# Side-chain changes in a minibinder for ribosomal protein bS6

The target is small ribosomal subunit protein bS6 from Halalkalibacterium halodurans.

Target sequence: MRKYEIMYIIAPNLEEAANKEIIERFNGVLTNQGAEIEKVEEMGKRRLAYEINKFREGYYVLLNVKADADAIAEFNRLIKINDNVIRVLITKDEE

Starting binder sequence: GFVKKFKEIEKVLKKKGIGVDFMAVVKEDMSEEELEALPEKDGFRERMKKKMEEFKKKIEKSDDKKELLLLIMDAIDEVIVPMKIHKKEYGNQ

Folding the sequences together gives this model.
Amino acid sequence: MRKYEIMYIIAPNLEEAANKEIIERFNGVLTNQGAEIEKVEEMGKRRLAYEINKFREGYYVLLNVKADADAIAEFNRLIKINDNVIRVLITKDEE
Amino acid sequence: GFVKKFKEIEKVLKKKGIGVDFMAVVKEDMSEEELEALPEKDGFRERMKKKMEEFKKKIEKSDDKKELLLLIMDAIDEVIVPMKIHKKEYGNQ
Repeated sequence: MRKYEIMYIIAPNLEEAANKEIIERFNGVLTNQGAEIEKVEEMGKRRLAYEINKFREGYYVLLNVKADADAIAEFNRLIKINDNVIRVLITKDEE
Repeated sequence: GFVKKFKEIEKVLKKKGIGVDFMAVVKEDMSEEELEALPEKDGFRERMKKKMEEFKKKIEKSDDKKELLLLIMDAIDEVIVPMKIHKKEYGNQ
């Protein structure tokens, strides 16, 4: 198992309860695949750096996880097809 | 070329403890050959090269992992997304 950082952005138009459901769903995807979630940080609503949509916002979530590559691949597959997640970034911890 | 620029940024991030594969993100929508052949319309290629260099410099100056992850997200939105849009609009012209 390796350490990963996952940062993803939830669409800004959802209510707080809907944000929580998405976060719990994707935490569950990771734990169901045997991953260990070390940290969940809800960074909250932030403006996107994309200049064309300067009023566009997103709800940022940061995860620190220990997982094998298969768990990360499944997470990535599922989160990318979710209509309420507008961006996902997965990085590996390097020495 | 664009591929080389992405690899340079990946190298800087790897030295800071972050493994990311920008070409995997690009390849969701275009090949390496298509990326390198993006049309120079209205200064697009020069504009993207400048943005990539600016992101590289910001990344070099930061040692904060959260800031680095946000910079990577911004680079995707300000470089890779426009490349995908540009390819769609002008790639067959």

All structures and binding effects here are computed, and none has been tested by experiment.

## Gly17 to Asn

What happens when Gly17, in a binder loop, becomes Asn?

Prediction: Binding is about the same, so the starting design remains the parent, the design on which the next change is made. Either residue forms a backbone-to-backbone hydrogen bond with target Glu94, a bond that needs no particular side chain.

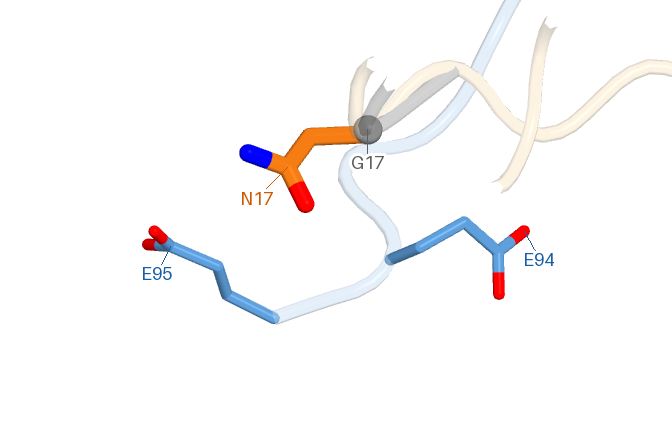
Gly17 to Asn near target Glu94 and Glu95, with the old residue gray, the new one orange and target residues blue. These views use one predicted model apiece and draw its polar contacts as dashes; a bond that most other predictions lack is treated as absent in the text.

## His86 to Phe

Does changing His86 to Phe in the binder's fifth helix matter?

Prediction: Modeled binding hardly moves, and the parent stays. Neither ring makes a lasting contact with the target, which probably explains the indifference.

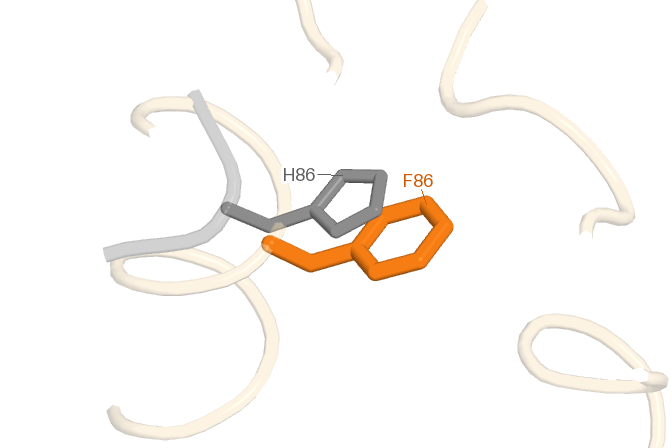
His86 to Phe, with no target residue near enough to draw.

## Leu69 to Tyr

How does the design fare with Leu69 to Tyr in the same helix?

Prediction: Binding is expected to be much weaker, and Leu stays. Leu69 rests against target Glu5, Met7, Leu89 and Thr91, all in strands. Tyr hydrogen-bonds to Glu5 and reaches target Leu62, but leaves Leu89 and Thr91. Binder Lys65 also loses its salt bridge to Glu5, suggesting that the larger ring disturbs its neighbors.

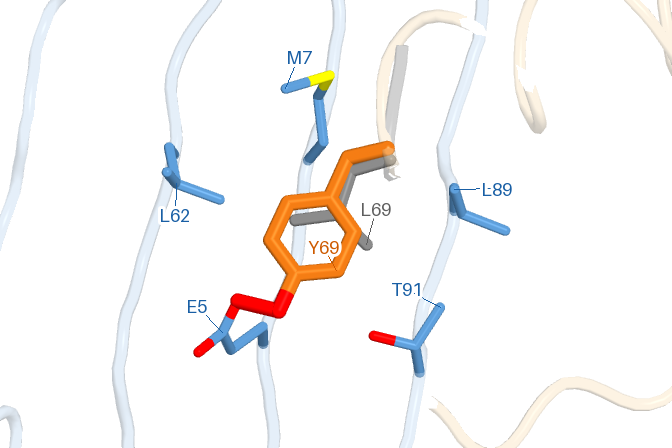
Leu69 to Tyr among target Glu5, Met7, Leu62, Leu89 and Thr91.

## Val25 to Tyr

What follows from Val25 to Tyr in the binder's second helix?

Prediction: This design has stronger predicted binding and becomes the parent. Val has no steady partner on the target, whereas Tyr lies against target Leu89 and hydrogen-bonds to the backbone of Ile90. The longer side chain apparently spans a gap, offering a ring to the nonpolar surface and a hydroxyl to the strand backbone.

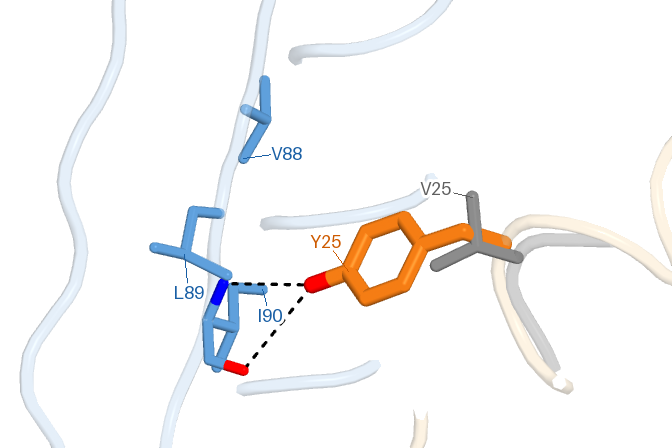
Val25 to Tyr beside target Val88, Leu89 and Ile90.

## Gly17 to Tyr and Gly19 to Asp

What if the binder loop takes both Gly17 to Tyr and Gly19 to Asp?

Prediction: Computed binding is far weaker, so neither is kept. The backbone hydrogen bonds to target Glu94 and Lys92 survive, and Tyr17 adds contacts with target Glu94 and Glu95. Asp19 forms a salt bridge with Lys92 but also sits near the negative Glu94. Repulsion or lost glycine flexibility may outweigh the gains, though the pairing leaves the cause open.

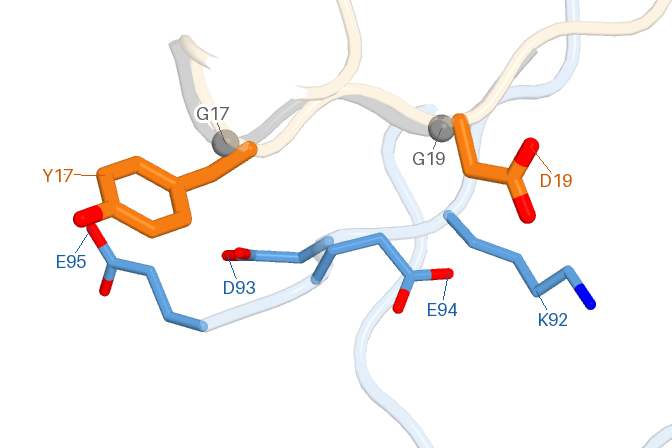
Gly17 to Tyr and Gly19 to Asp along target Lys92 through Glu95.

## Phe55 to Tyr and Asp77 to Ile

What comes of pairing Phe55 to Tyr, in the fourth helix, with Asp77 to Ile, in the fifth?

Prediction: Much stronger modeled binding makes this the new parent. Tyr55 only grazes target Ala49, where Phe has no stable contact. Ile77 gives up Asp's salt bridge to target Arg87 and nestles against target loop residues Ala49, Tyr50 and Ile52. Covering that nonpolar patch plausibly outweighs the lost charge pair, but neither change is tested alone.

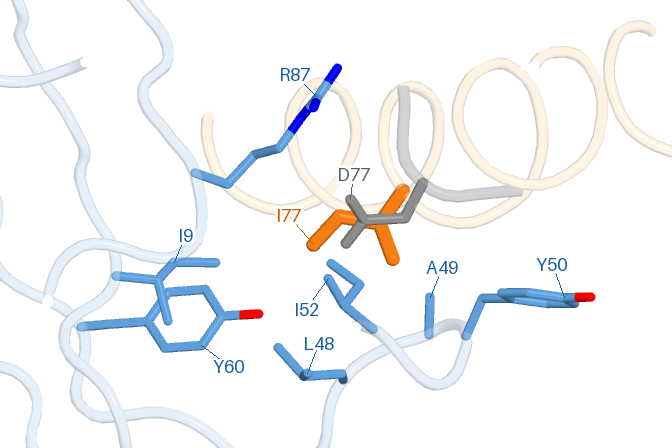
Asp77 to Ile near target Ala49, Tyr50, Ile52 and Arg87.

## Leu69 to Ala and Leu70 to Asn

How does the fifth helix respond to Leu69 to Ala with Leu70 to Asn?

Prediction: Binding comes out far weaker in the model, and both leucines stay. Leu69 contacts target Glu5, Leu62 and Thr91 in the parent, while Ala scarcely reaches the sheet. Asn70 hydrogen-bonds to target Arg46 but gives up Leu's packing against target Met7, Met43, Arg46 and Tyr60. Lost hydrophobic contact is the likely cost.

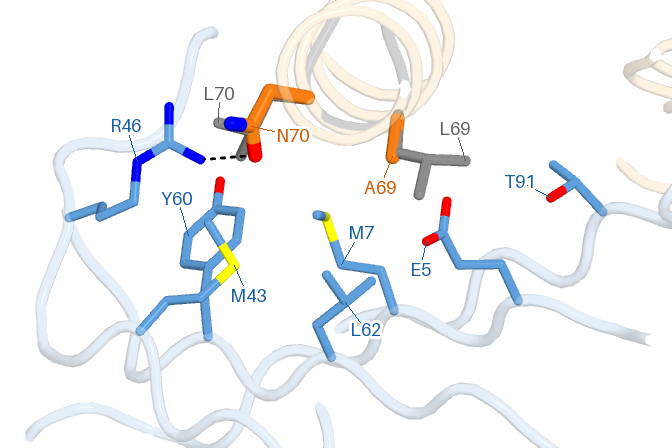
Leu69 to Ala and Leu70 to Asn facing target Glu5, Met7, Met43, Arg46 and Tyr60.

## Lys66 to Leu and Met73 to Trp

What do Lys66 to Leu and Met73 to Trp do in that helix?

Prediction: The pair gives much weaker predicted binding and is dropped. In the parent, Lys66 forms a salt bridge with target Glu41, and Met73 fits among target Met7, Ile9, Arg87, Val88 and Leu89. The new residues cannot be placed reliably, so crowding by Trp and the missing charge are only possible explanations.

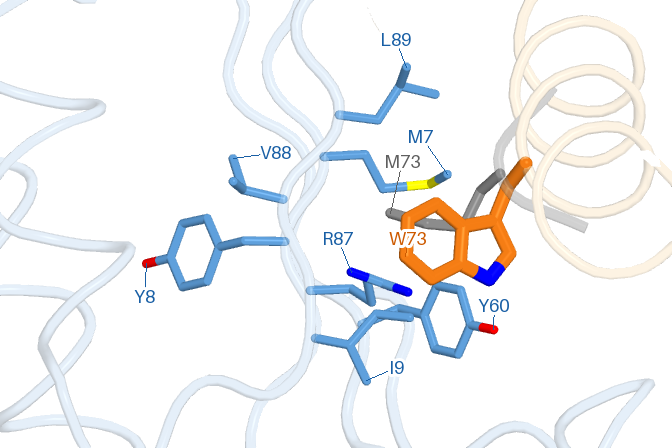
Met73 to Trp with target Met7, Ile9, Arg87, Val88 and Leu89.

## Gly17 to Arg and Glu78 to Trp

Where does the design stand with Gly17 to Arg in the loop and Glu78 to Trp in the fifth helix?

Prediction: Its computed binding is weaker, leaving the parent in place. Arg17 keeps the backbone bond and adds a salt bridge to target Glu95. Trp78 touches target Tyr50 as well as Ala49, which Glu already meets. However, binder Lys14 loses contact with target Glu94, and binder Lys65 loses its salt bridge to target Asp93. These exchanges do not clearly explain the decline.

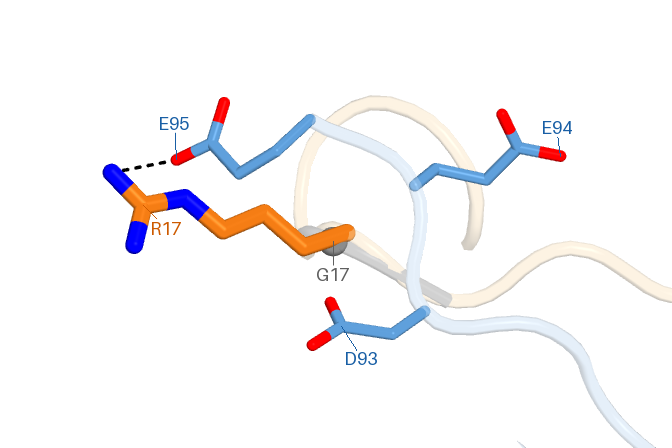
Gly17 to Arg beside target Asp93, Glu94 and Glu95.

## Val20 to Leu and Leu70 to Phe

What is the effect of Val20 to Leu in the loop plus Leu70 to Phe in the fifth helix?

Prediction: Expected binding is essentially unchanged, and neither carries forward. Leu20 still meets target Thr91, and Phe70 covers the same target residues as Leu. Both sites seem to accept a larger hydrophobic group.

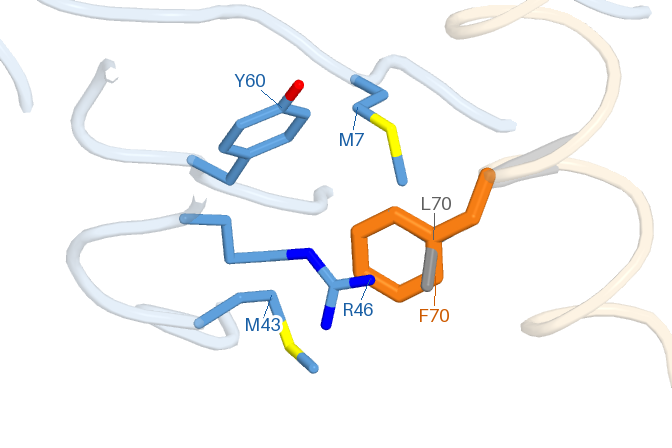
Leu70 to Phe against target Met7, Met43, Arg46 and Tyr60.

## Lys14 to Asn

Does Lys14 to Asn, in the first helix, shift anything?

Prediction: Modeled binding stays level, so the parent is retained. Lys leans on target Glu94, while the shorter Asn only brushes it. Elsewhere, binder Glu28 gains a salt bridge to target Arg87 and binder Met73 loses target Val88. The Lys14 contact appears dispensable.

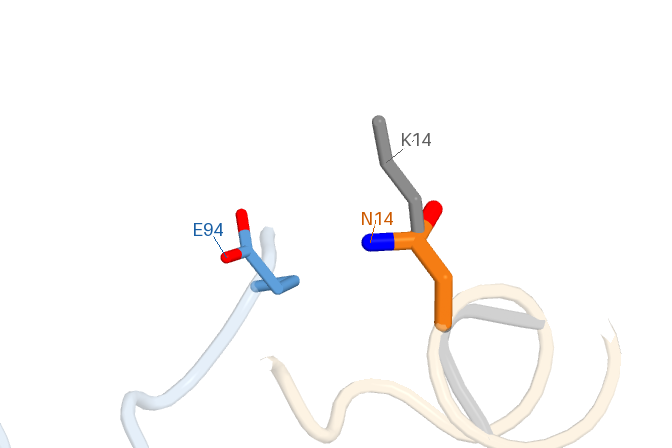
Lys14 to Asn next to target Glu94.

## Val81 to Ala

What happens with Val81 to Ala, farther along the fifth helix?

Prediction: Weaker binding is predicted, and Val stays. Val touches target Tyr50 and Ile52, but Ala reaches only Tyr50. A new contact between binder Ile85 and Tyr50 apparently fails to compensate, suggesting that covering this target loop takes some nonpolar bulk.

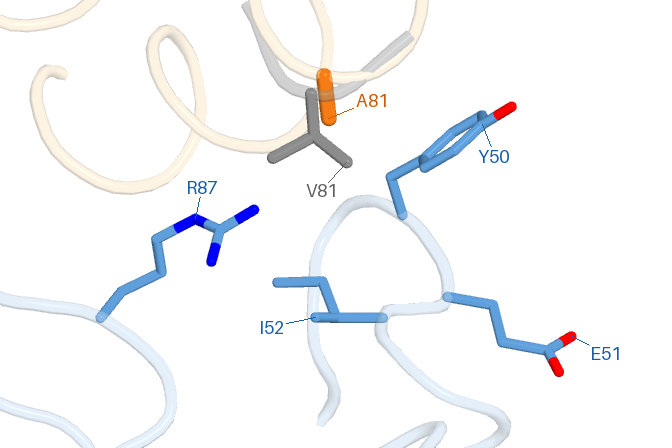
Val81 to Ala near target Tyr50, Glu51, Ile52 and Arg87.

## Met73 to Ala and Asp74 to Tyr

How do the neighboring changes Met73 to Ala and Asp74 to Tyr fare?

Prediction: They make computed binding far weaker and are set aside. Ala73 barely reaches target Met7 and Leu89, vacating much of the space Met fills. Tyr74 meets target Tyr60 instead of Ala49, and binder Ile77 loses target Ala49 and Ile52. Both the sheet and the loop seem less well covered, and either change could contribute.

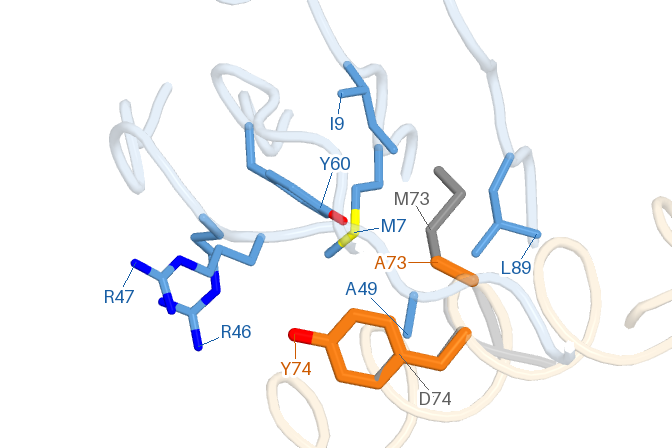
Met73 to Ala and Asp74 to Tyr with target Met7, Ile9, Ala49, Tyr60 and Leu89.

## Gly17 to Arg

What does Gly17 to Arg do by itself?

Prediction: Binding is modeled as comparable, and Gly remains. Arg preserves the backbone bond to target Glu94 and adds contact there, while binder Lys14 and Lys65 suffer the same losses as before. This points to Glu78 to Trp, alone or in combination, as the liability in the earlier pair.

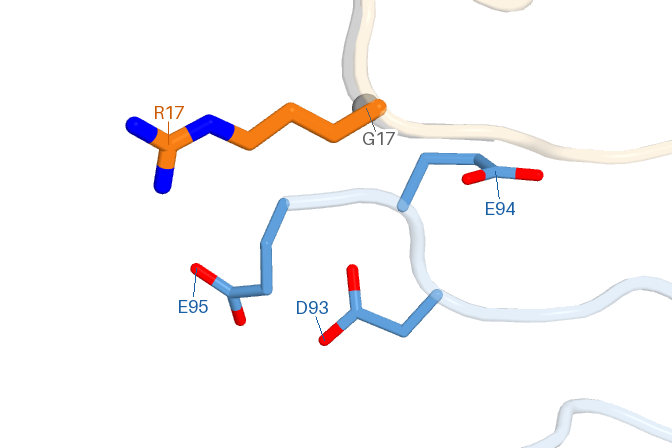
Gly17 to Arg alongside target Asp93, Glu94 and Glu95.

## Asp74 to Val and Pro82 to Val

What if the fifth helix carries Asp74 to Val and Pro82 to Val?

Prediction: Expected binding is much weaker, so the parent holds. Val74 touches target Ala49 as Asp does, but Val82 retains little of Pro's contact with target Tyr50. Binder Ile77 loses Ala49 and gains target Arg87. The helix may sit differently against the loop, though neither change can be singled out.

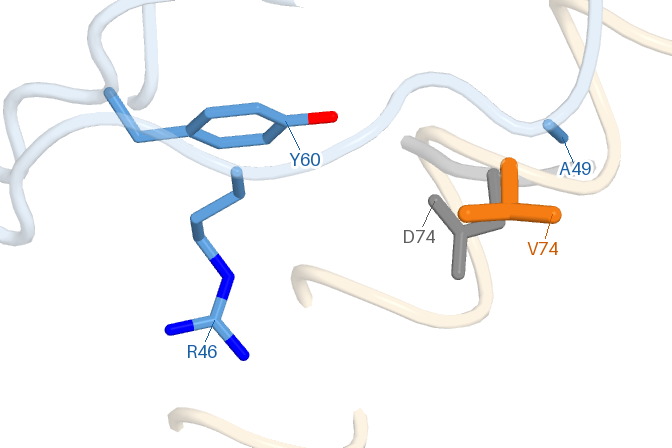
Asp74 to Val near target Arg46, Ala49 and Tyr60.

## Gly17 to Lys

How does Gly17 to Lys compare with the parent?

Prediction: There is little difference in computed binding, and the change is not adopted. Lys keeps the backbone bond and lies against target Glu94, which binder Lys14 no longer touches. Again, a positive charge here brings no evident benefit despite the acidic neighbors.

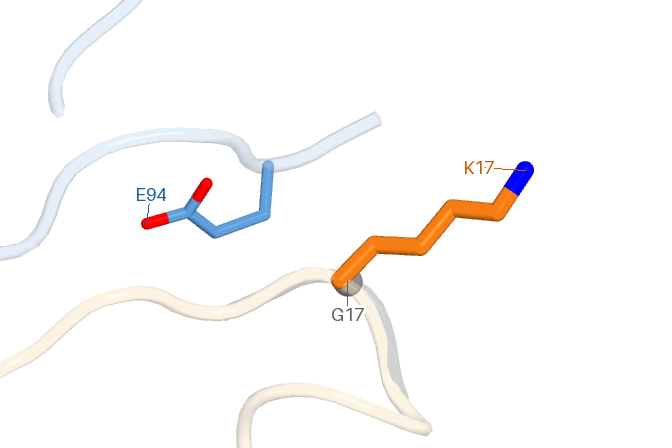
Gly17 to Lys beside target Glu94.

## Lys14 to Ala and Ile85 to Val

What results from Lys14 to Ala in the first helix with Ile85 to Val in the fifth?

Prediction: Modeled binding is similar, and the parent stands. Ala14 just skims target Glu94, and Val85 loses Ile's faint contact with target Tyr50. Both positions look peripheral.

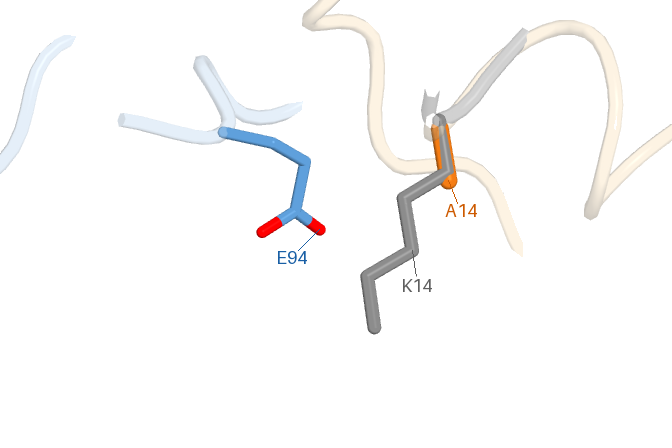
Lys14 to Ala near target Glu94.

## Tyr25 to Val and Ile77 to Glu

What is the outcome of Tyr25 to Val together with Ile77 to Glu?

Prediction: Far weaker binding is expected, and neither is kept. Val25 loses Tyr's contacts with target Leu89 and Ile90. Glu77 forms a salt bridge to target Arg87 and still touches target Tyr50 and Ile52, but leaves Ala49. The earlier single change at binder position 25 suggests that losing Tyr explains some of this, and a charge against the nonpolar loop may add to it.

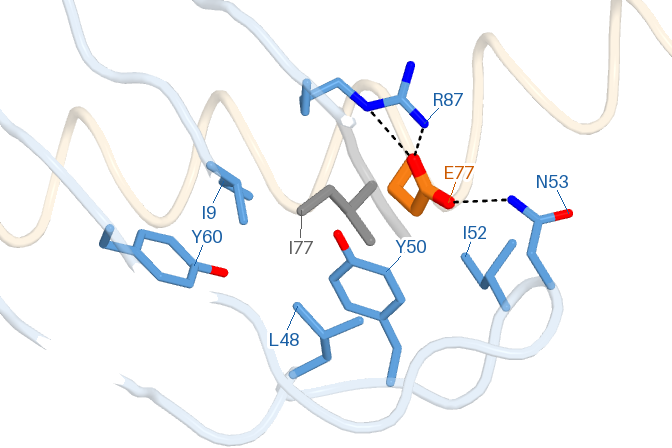
Ile77 to Glu among target Tyr50, Ile52 and Arg87.

## Val25 to Tyr, Phe55 to Tyr and Asp77 to Ile

The best design overall carries these three changes. Its predicted binding is much stronger than that of the starting design, and its interface is modeled with confidence.

Final binder sequence: GFVKKFKEIEKVLKKKGIGVDFMAYVKEDMSEEELEALPEKDGFRERMKKKMEEYKKKIEKSDDKKELLLLIMDAIIEVIVPMKIHKKEYGNQ

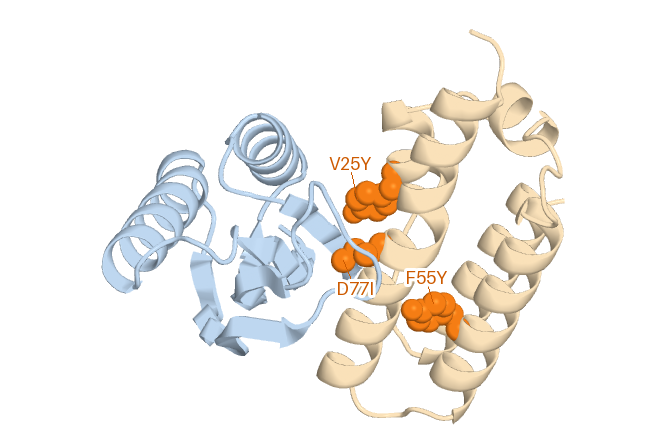
The final complex, with the target pale blue, the binder pale orange and binder Tyr25, Tyr55 and Ile77 as orange spheres.

## What does this target want from a binder?

The predictions favor a helix that lays fitted hydrophobic side chains across the target's sheet: Leu at binder position 69, Leu or Phe at 70, and Met at 73. Binder Ile77, Val81 and Pro82 extend that surface over the target loop around Tyr50. From the second helix, Tyr25 supplies the reach and hydrogen bonding to engage target Leu89 and Ile90.

Around this core, the favored design pairs the backbone of binder Gly17 and Gly19 with target Glu94 and Lys92. It also keeps salt bridges from binder Glu28 to target Lys80, binder Lys65 to target Glu5 and Asp93, and binder Lys66 to target Glu41. Binder positions 14, 17, 85 and 86 appear more tolerant.

The predictions argue against Tyr at binder position 69 and Ala at 81. With less certainty, because the changes come in pairs, they also disfavor small or polar residues at 69 and 70, Ala or Trp at 73, Asp at 19, Glu at 77, Trp at 78, and replacing Asp74 or Pro82. An added hydrogen bond or salt bridge is not expected to make up for disrupted hydrophobic packing.